Editing a minibinder against Vapar_3769

We start with a 67-residue minibinder that lays its third helix across the target, the nucleotide-binding protein Vapar_3769 from Variovorax paradoxus. Its first helix and N-terminal loop also reach the surface.

The target sequence is: MPSFDTVCEPNLPEVKNAVENTAKEIATRFDFKGTAAAVELKDKEITMIGDAEFQLVQVEDILRAKLTKRSVDVRFLDKGDVQKIGGDKVKQVIKVKSGIESEQAKKITRIIKDSKLKVQAAIQGDAVRITGAKRDDLQAAMALIKKDVPDMPLSFNNFRD

The starting binder is: DPPRRGLPRRDRRLFARFIAGGRPDDSDRAYLRRSIRKLERRLRRRRSRAARAYLKVLRNFLRYVER

The two are predicted to dock like this:
């Protein structure tokens, strides 16, 4: 029976490249000289450091530009609160979302069930599988999921017939 | 006085032009010097993390445009 997976999968190699390019720009720009401005990636957490909040905004603007140039959807970014740290510095962690969490997966299942499309939704780990007999119904399900969950960077893969 | 979240609009435009390689004129240099003096006076009256940080940035720009 035809199926596809609904997924939330960031391109982590491109995220790493964007962070590295952001760090290189910070290291070379004359306006950051002598400042605490910095960015790094560890696992799925991007940490920004600066002397004050305005500088975290500057670092973030550079980062978002580099991500956009590499076609990374910024909806993957979950920006945390600004934290004061030692040495008169501030930091801010941006988490990179990966996978569909249980509550959002249930929301997708409910959207599909309420749609009365001839498809079924099943939670498969961190993805949601949509199954149906007709390709037109599967295409309608994809459009509905994107329409009704616009805040998540969802994509579709693992197409089967 | 909490620090302002973003840069003043005039400063953002000015800095973007310099970062893109635009050449400063005497009016730009005078504006940077006035901005620095204003922050130095503010810092004499009260502490501000944001003002100290911004002063570093303004001084970096002034050194760049005066070279």
């Amino acid at each position: 029976m035809p199926s596809f997976d609904t997924v939330c999968e960031p391109n982590l190699p491109e995220v790493k490249n964007a962070v590295e390019n952001t760090a290189k720009e910070i290291a070379t720009r004359f306006d950051f000289k002598g400042t605490a401005a910095a960015v790094e990636l560890k696992d799925k957490e991007i940490t920004m450091i600066g002397d004050a909040e305005f500088q975290l905004v500057q670092v973030e603007d550079i980062l978002r530009a580099k991500l956009t140039k590499r076609s990374v959807d910024v909806r993957f970014l979950d920006k945390g609160d600004v934290q004061k740290i030692g040495g008169d510095k501030v930091k801010q962690v941006i988490k990179v979302k990966s996978g569909i969490e249980s509550e959002q997966a249930k929301k997708i299942t409910r959207i599909i069930k309420d749609s009365k499309l001839k498809v079924q939704a099943a939670i498969q780990g961190d993805a949601v599988r949509i199954t149906g007999a007709k390709r037109d119904d599967l295409q309608a399900a994809m459009a509905l999921i994107k329409k009704d969950v616009p805040d998540m960077p969802l994509s579709f893969n693992n197409f089967r017939d | 006085d909490p620090p302002r979240r973003g840069l003043p609009r005039r400063d953002r435009r000015l800095f973007a032009r310099f970062i893109a390689g635009g050449r400063p004129d005497d009016s730009d240099r005078a504006y940077l010097r006035r901005s620095i003096r204003k922050l130095e006076r503010r810092l004499r009256r009260r502490r501000s993390r944001a003002a100290r940080a911004y002063l570093k940035v303004l001084r970096n720009f002034l050194r760049y445009v005066e070279r």

Along helix 3, the binder's A53, Y54 and V57 gather around the target's F54, while N60, F61 and Y64, joined by I19 from helix 1, meet the region of the target's F30. The binder's R5, R52 and K56 form salt bridges with the target's E53, D88 and D51, respectively. All the structures and outcomes here come from computational prediction, not measurement. Each design is made from the best one so far, which we call the baseline.

Carrying Y64I, the binder is predicted to attach to the target more firmly. Isoleucine, near the end of helix 3, rests against the target's F30 as tyrosine did, so that contact does not seem to require a ring. The binder's F15 now reaches the target's F30 and D31, and its R5 forms a backbone hydrogen bond with the target's F54, although K56 gives up its salt bridge. This becomes the baseline.

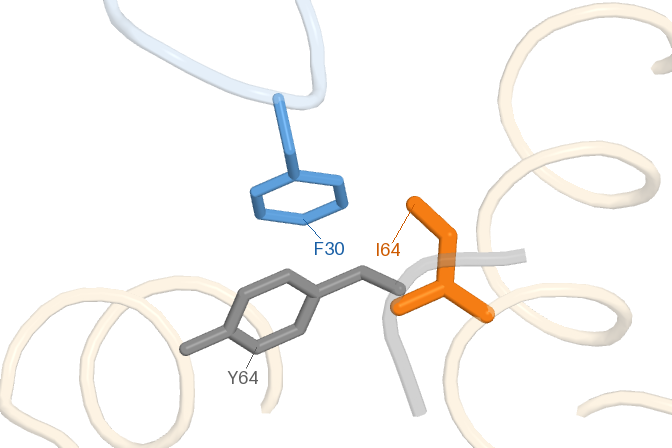
Y64I beside the target's F30, with the old side chain in gray, the new one in orange and the target in blue. Dashes in these pictures mark polar contacts in a single prediction; the discussion ignores those that don't recur across predictions.

When introduced together, A53S/F61M greatly impair predicted binding. Serine keeps alanine's neighbours, the target's D51 and F54, and adds a hydrogen bond to D51. Methionine shifts from the target's F30 to D31, and the binder's F15 leaves both. Lost nonpolar cover on F30 may outweigh the new bond, but either edit could be responsible, and neither is kept.

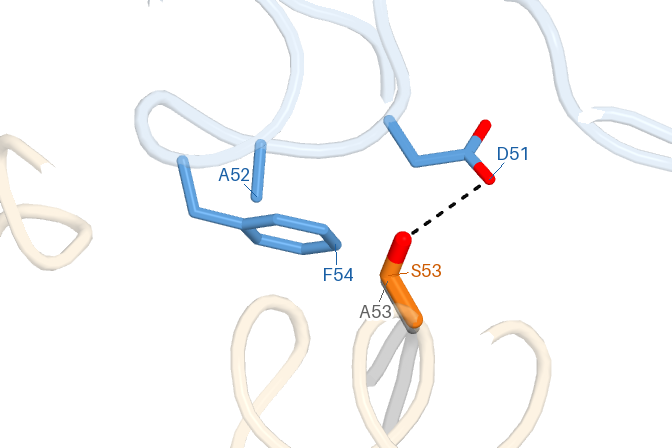
A53S with the target's D51, A52 and F54.

If P8R/F61V is made, binding is likely to be better. Loop position 8 has no stable contact before or after. Valine, though smaller than phenylalanine, touches the target's D31 as well as F30, and the binder's L7, K56 and V57 settle against the target's Q58, T35 and F54, respectively. Perhaps a compact side chain lets helix 3 seat more evenly, though P8R may also contribute. Both edits enter the baseline.

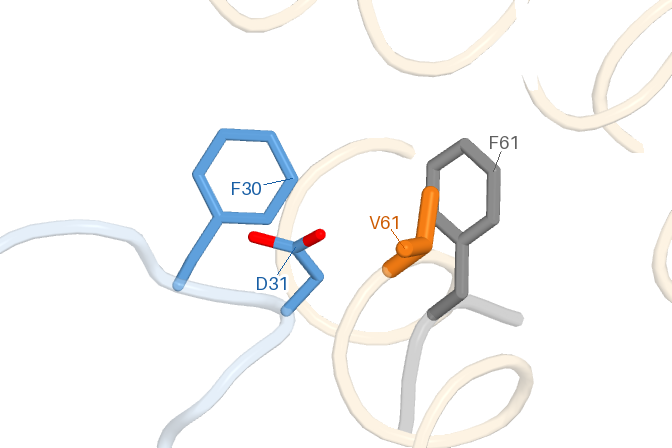
F61V with the target's F30 and D31.

For A53V/Y54Q, the computed verdict is strongly detrimental. In the baseline, both of these helix 3 residues lie against the target's F54. The variant cannot be placed reliably on the target, so we have no new contacts to read. Valine may crowd a tight spot, or glutamine may be a poor substitute for an aromatic ring. The baseline stands.

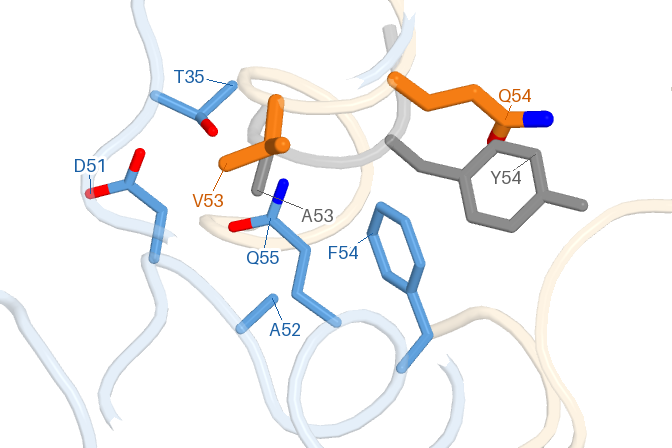
A53V/Y54Q with the target's T35, D51, A52, F54 and Q55.

With R4A/G6Y/V61L, the binder is expected to hold far less firmly. In the loop, alanine drops a glancing contact with the target's E53, and tyrosine leans on the target's F54. Leucine keeps the target's F30 but loses D31, while the binder's I19, A53 and K56 come away from the target's F30, D51 and T35. Added bulk at position 6 or 61 may be displacing the helices. We keep none of these edits.

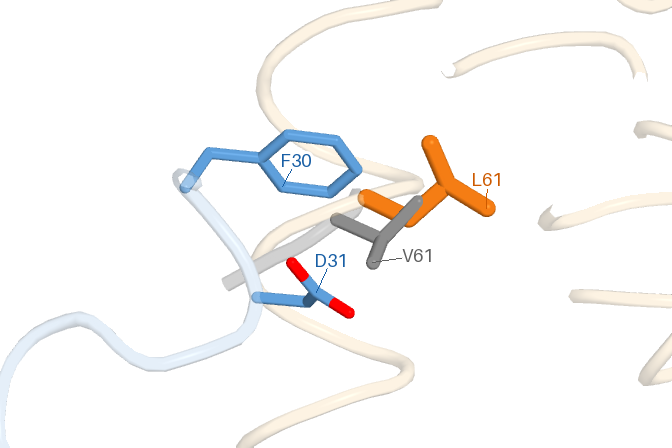
V61L with the target's F30 and D31.

Introducing R4H/F18L/N60Y has essentially no effect on modelled binding. Histidine only grazes the target, as arginine did, while leucine in helix 1 makes fuller contact with the target's F30. Tyrosine surrenders asparagine's hydrogen bonds to the target backbone at D31 and K33, and lies against F30 and K33 instead. Extra nonpolar contact may offset the lost bonds. The baseline is unchanged.

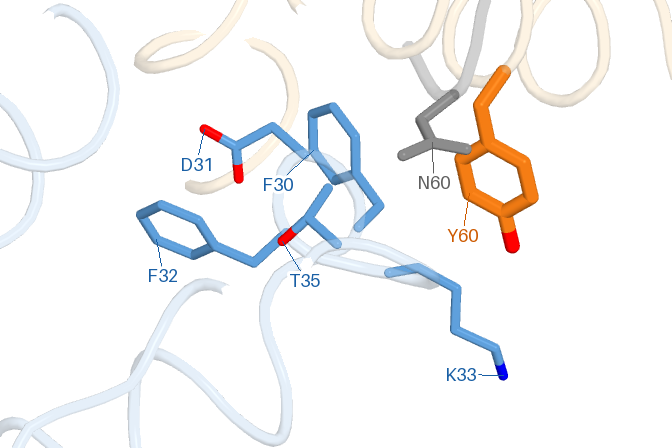
N60Y with the target's F30, D31, F32, K33 and T35.

If we make R4Y/R49Y, binding is likely to be poorer. The binder's Y4 gains a backbone hydrogen bond with the target's F54. At position 49, early in helix 3, tyrosine still touches the target's D88 but cannot reproduce arginine's salt bridge to it. That is one plausible cost; another is that the binder's V61 slips off the target's D31. Both edits are dropped.

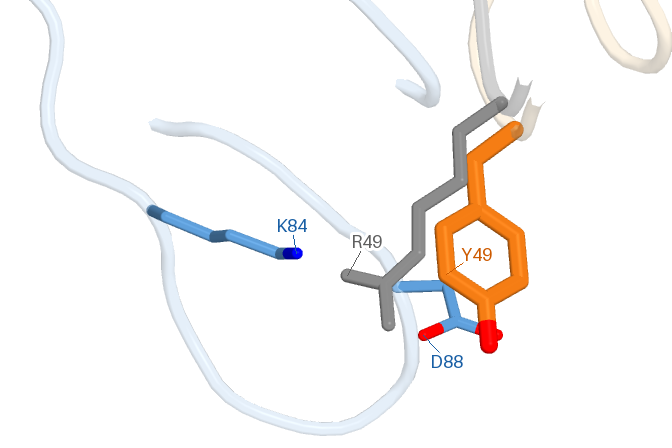
R49Y with the target's K84 and D88.

The prediction for R4Y/I19W is a large setback. Y4 makes the same backbone bond again. In helix 1, isoleucine lay against the target's R29 and F30, whereas tryptophan keeps R29, hydrogen-bonds to E25 and leaves F30. The binder's V61 loses that ring too, which suggests that the polar contacts gained do not pay for uncovering it. We stay with the baseline.

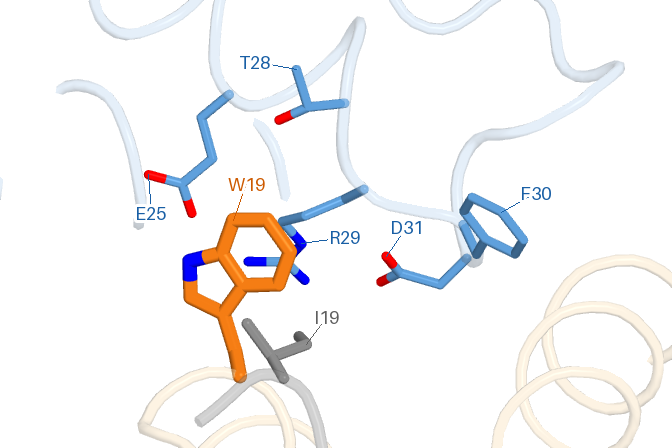
I19W with the target's E25, T28, R29, F30 and D31.

Carrying R5G/R42Y/I64F, the binder is predicted to attach slightly more firmly. The baseline's R5 only brushes the surface, whereas glycine makes a backbone hydrogen bond with the target's F54, possibly because it lets the loop bend more freely. Phenylalanine at 64 preserves the contact with the target's F30, and position 42, in helix 2, has no lasting contact either way. The small gain cannot be assigned to one edit, and all three join the baseline.

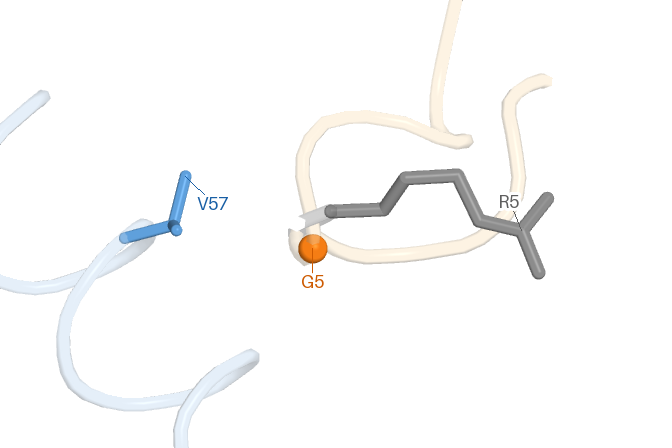
R5G with the target's V57.

When introduced into this binder, L7N/R49Y severely impairs predicted binding. The loop's leucine sat against the target's F54 and Q58, and the more polar asparagine holds neither. Tyrosine at 49 hydrogen-bonds to the target's D88, but the binder's I19 loses the target's F30. Removing a hydrophobic anchor from the loop is a reasonable explanation, though R49Y may share the blame. Neither is retained.

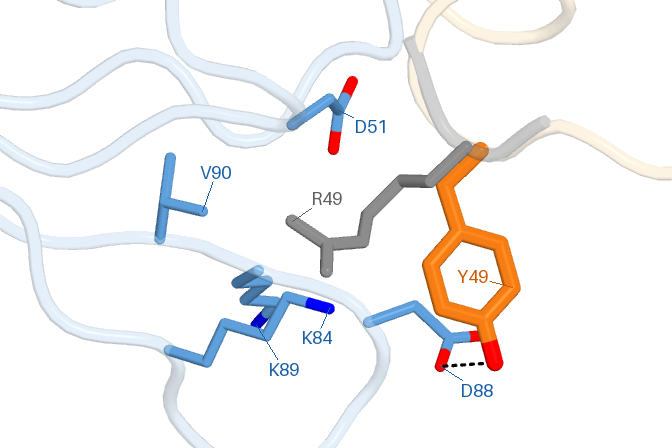
R49Y with the target's D51, K84, D88, K89 and V90.

If R49Y/V61W is made, binding is expected to be much poorer. Tyrosine again bonds to the target's D88. Tryptophan hydrogen-bonds to the target's D31 but abandons valine's contact with F30, and the binder's I19 also loses that ring. The large indole may not fit where valine did, although its effect is not isolated. The baseline remains.

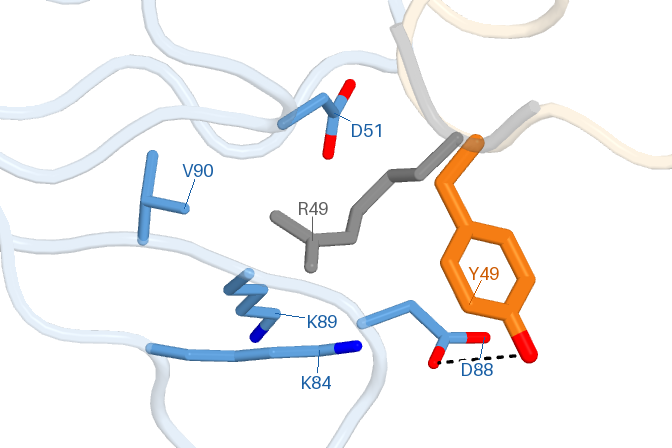
R49Y near the target's D51, K84, D88, K89 and V90.

For R49S alone, the computed verdict is inconsequential. In the current baseline, arginine touches the target's D88 but also sits near the positive charge of the target's K84. Serine keeps the D88 contact without that repulsion. Meanwhile the binder's R52 gains a salt bridge to D88, and its K56 loses the one to the target's D51. These changes may cancel, so arginine seems dispensable here, but the edit is not adopted.

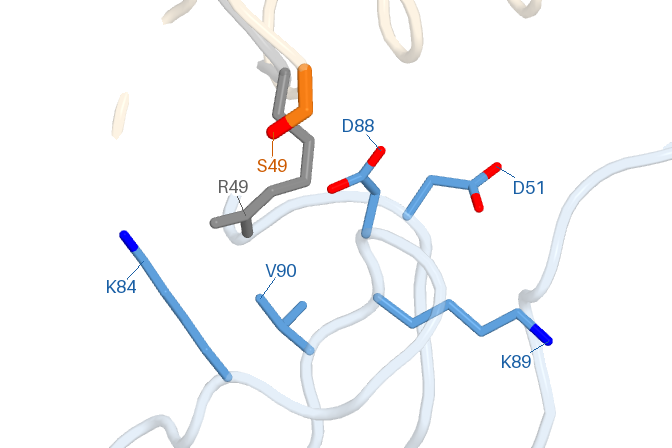
R49S with the target's D51, K84, D88, K89 and V90.

Bearing G6Y/A53Y, the binder is predicted to attach far less firmly. The loop's glycine skimmed the target's F54 and V57, and the helix's alanine nestled against the target's D51 and F54. No dependable bound arrangement emerges, so contacts cannot explain the result. Crowding is a fair guess when large rings replace the smallest residues. Both edits are discarded.

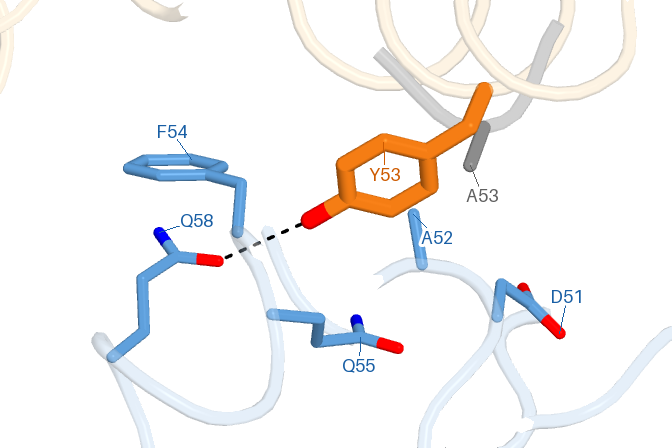
A53Y with the target's D51, A52, F54, Q55 and Q58.

Introducing I19Q/N60H sharply impairs modelled binding. Glutamine keeps isoleucine's neighbours and adds hydrogen bonds to the target backbone at T28 and F30, but it puts a polar group beside a nonpolar ring. Histidine touches only the target's K33 and loses asparagine's bonds to the backbone. Unlike the earlier tyrosine, it offers no contact of its own with F30 in exchange. Either edit could be costly, and neither is kept.

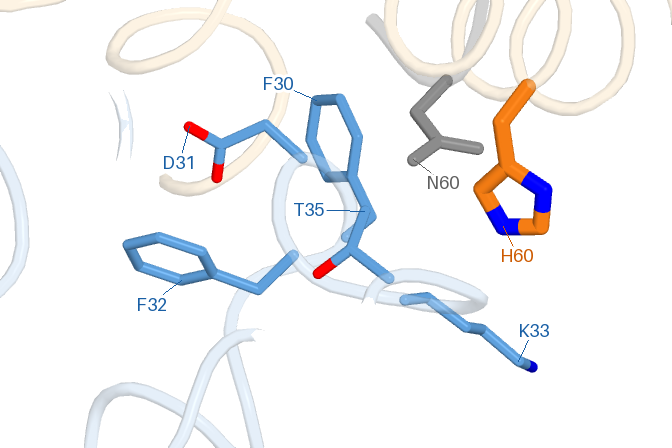
N60H with the target's F30, D31, F32, K33 and T35.

The best design overall therefore carries R5G/P8R/R42Y/F61V/Y64F, and it is predicted to bind far better than the start, with a confidently modelled interface.

Its sequence is: DPPRGGLRRRDRRLFARFIAGGRPDDSDRAYLRRSIRKLERYLRRRRSRAARAYLKVLRNVLRFVER

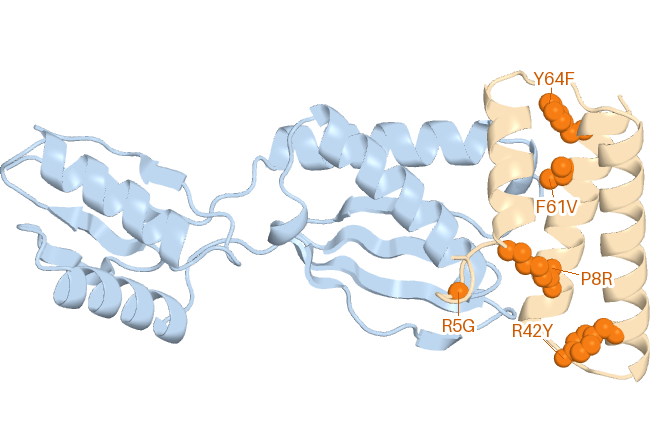
The whole final complex, with the target in pale blue, the binder in pale orange and the side chains that differ from the start as orange spheres.

So what does this target want? The predictions favor nonpolar cover for its F30 and F54. Around the target's F30, they favor a binder with isoleucine at 19, compact valine at 61, and phenylalanine or isoleucine at 64. Around the target's F54, they favor keeping the binder's L7, Y54 and V57 and a small alanine at 53, with glycine at 5 offering a backbone hydrogen bond. Between these patches, the binder's N60 bonds to the target backbone and its K56 pairs with the target's D51, though designs without those bonds can fare comparably. Binder position 49 accepts arginine or serine.

The predictions disfavor designs with larger residues at binder position 53, methionine, leucine or tryptophan at 61, tyrosine at 6 or 49, asparagine at 7, or glutamine or tryptophan at 19. Each came with other edits, so these are cautions rather than isolated effects. Above all, they argue against gaining a hydrogen bond at the price of contact with either of those target phenylalanines.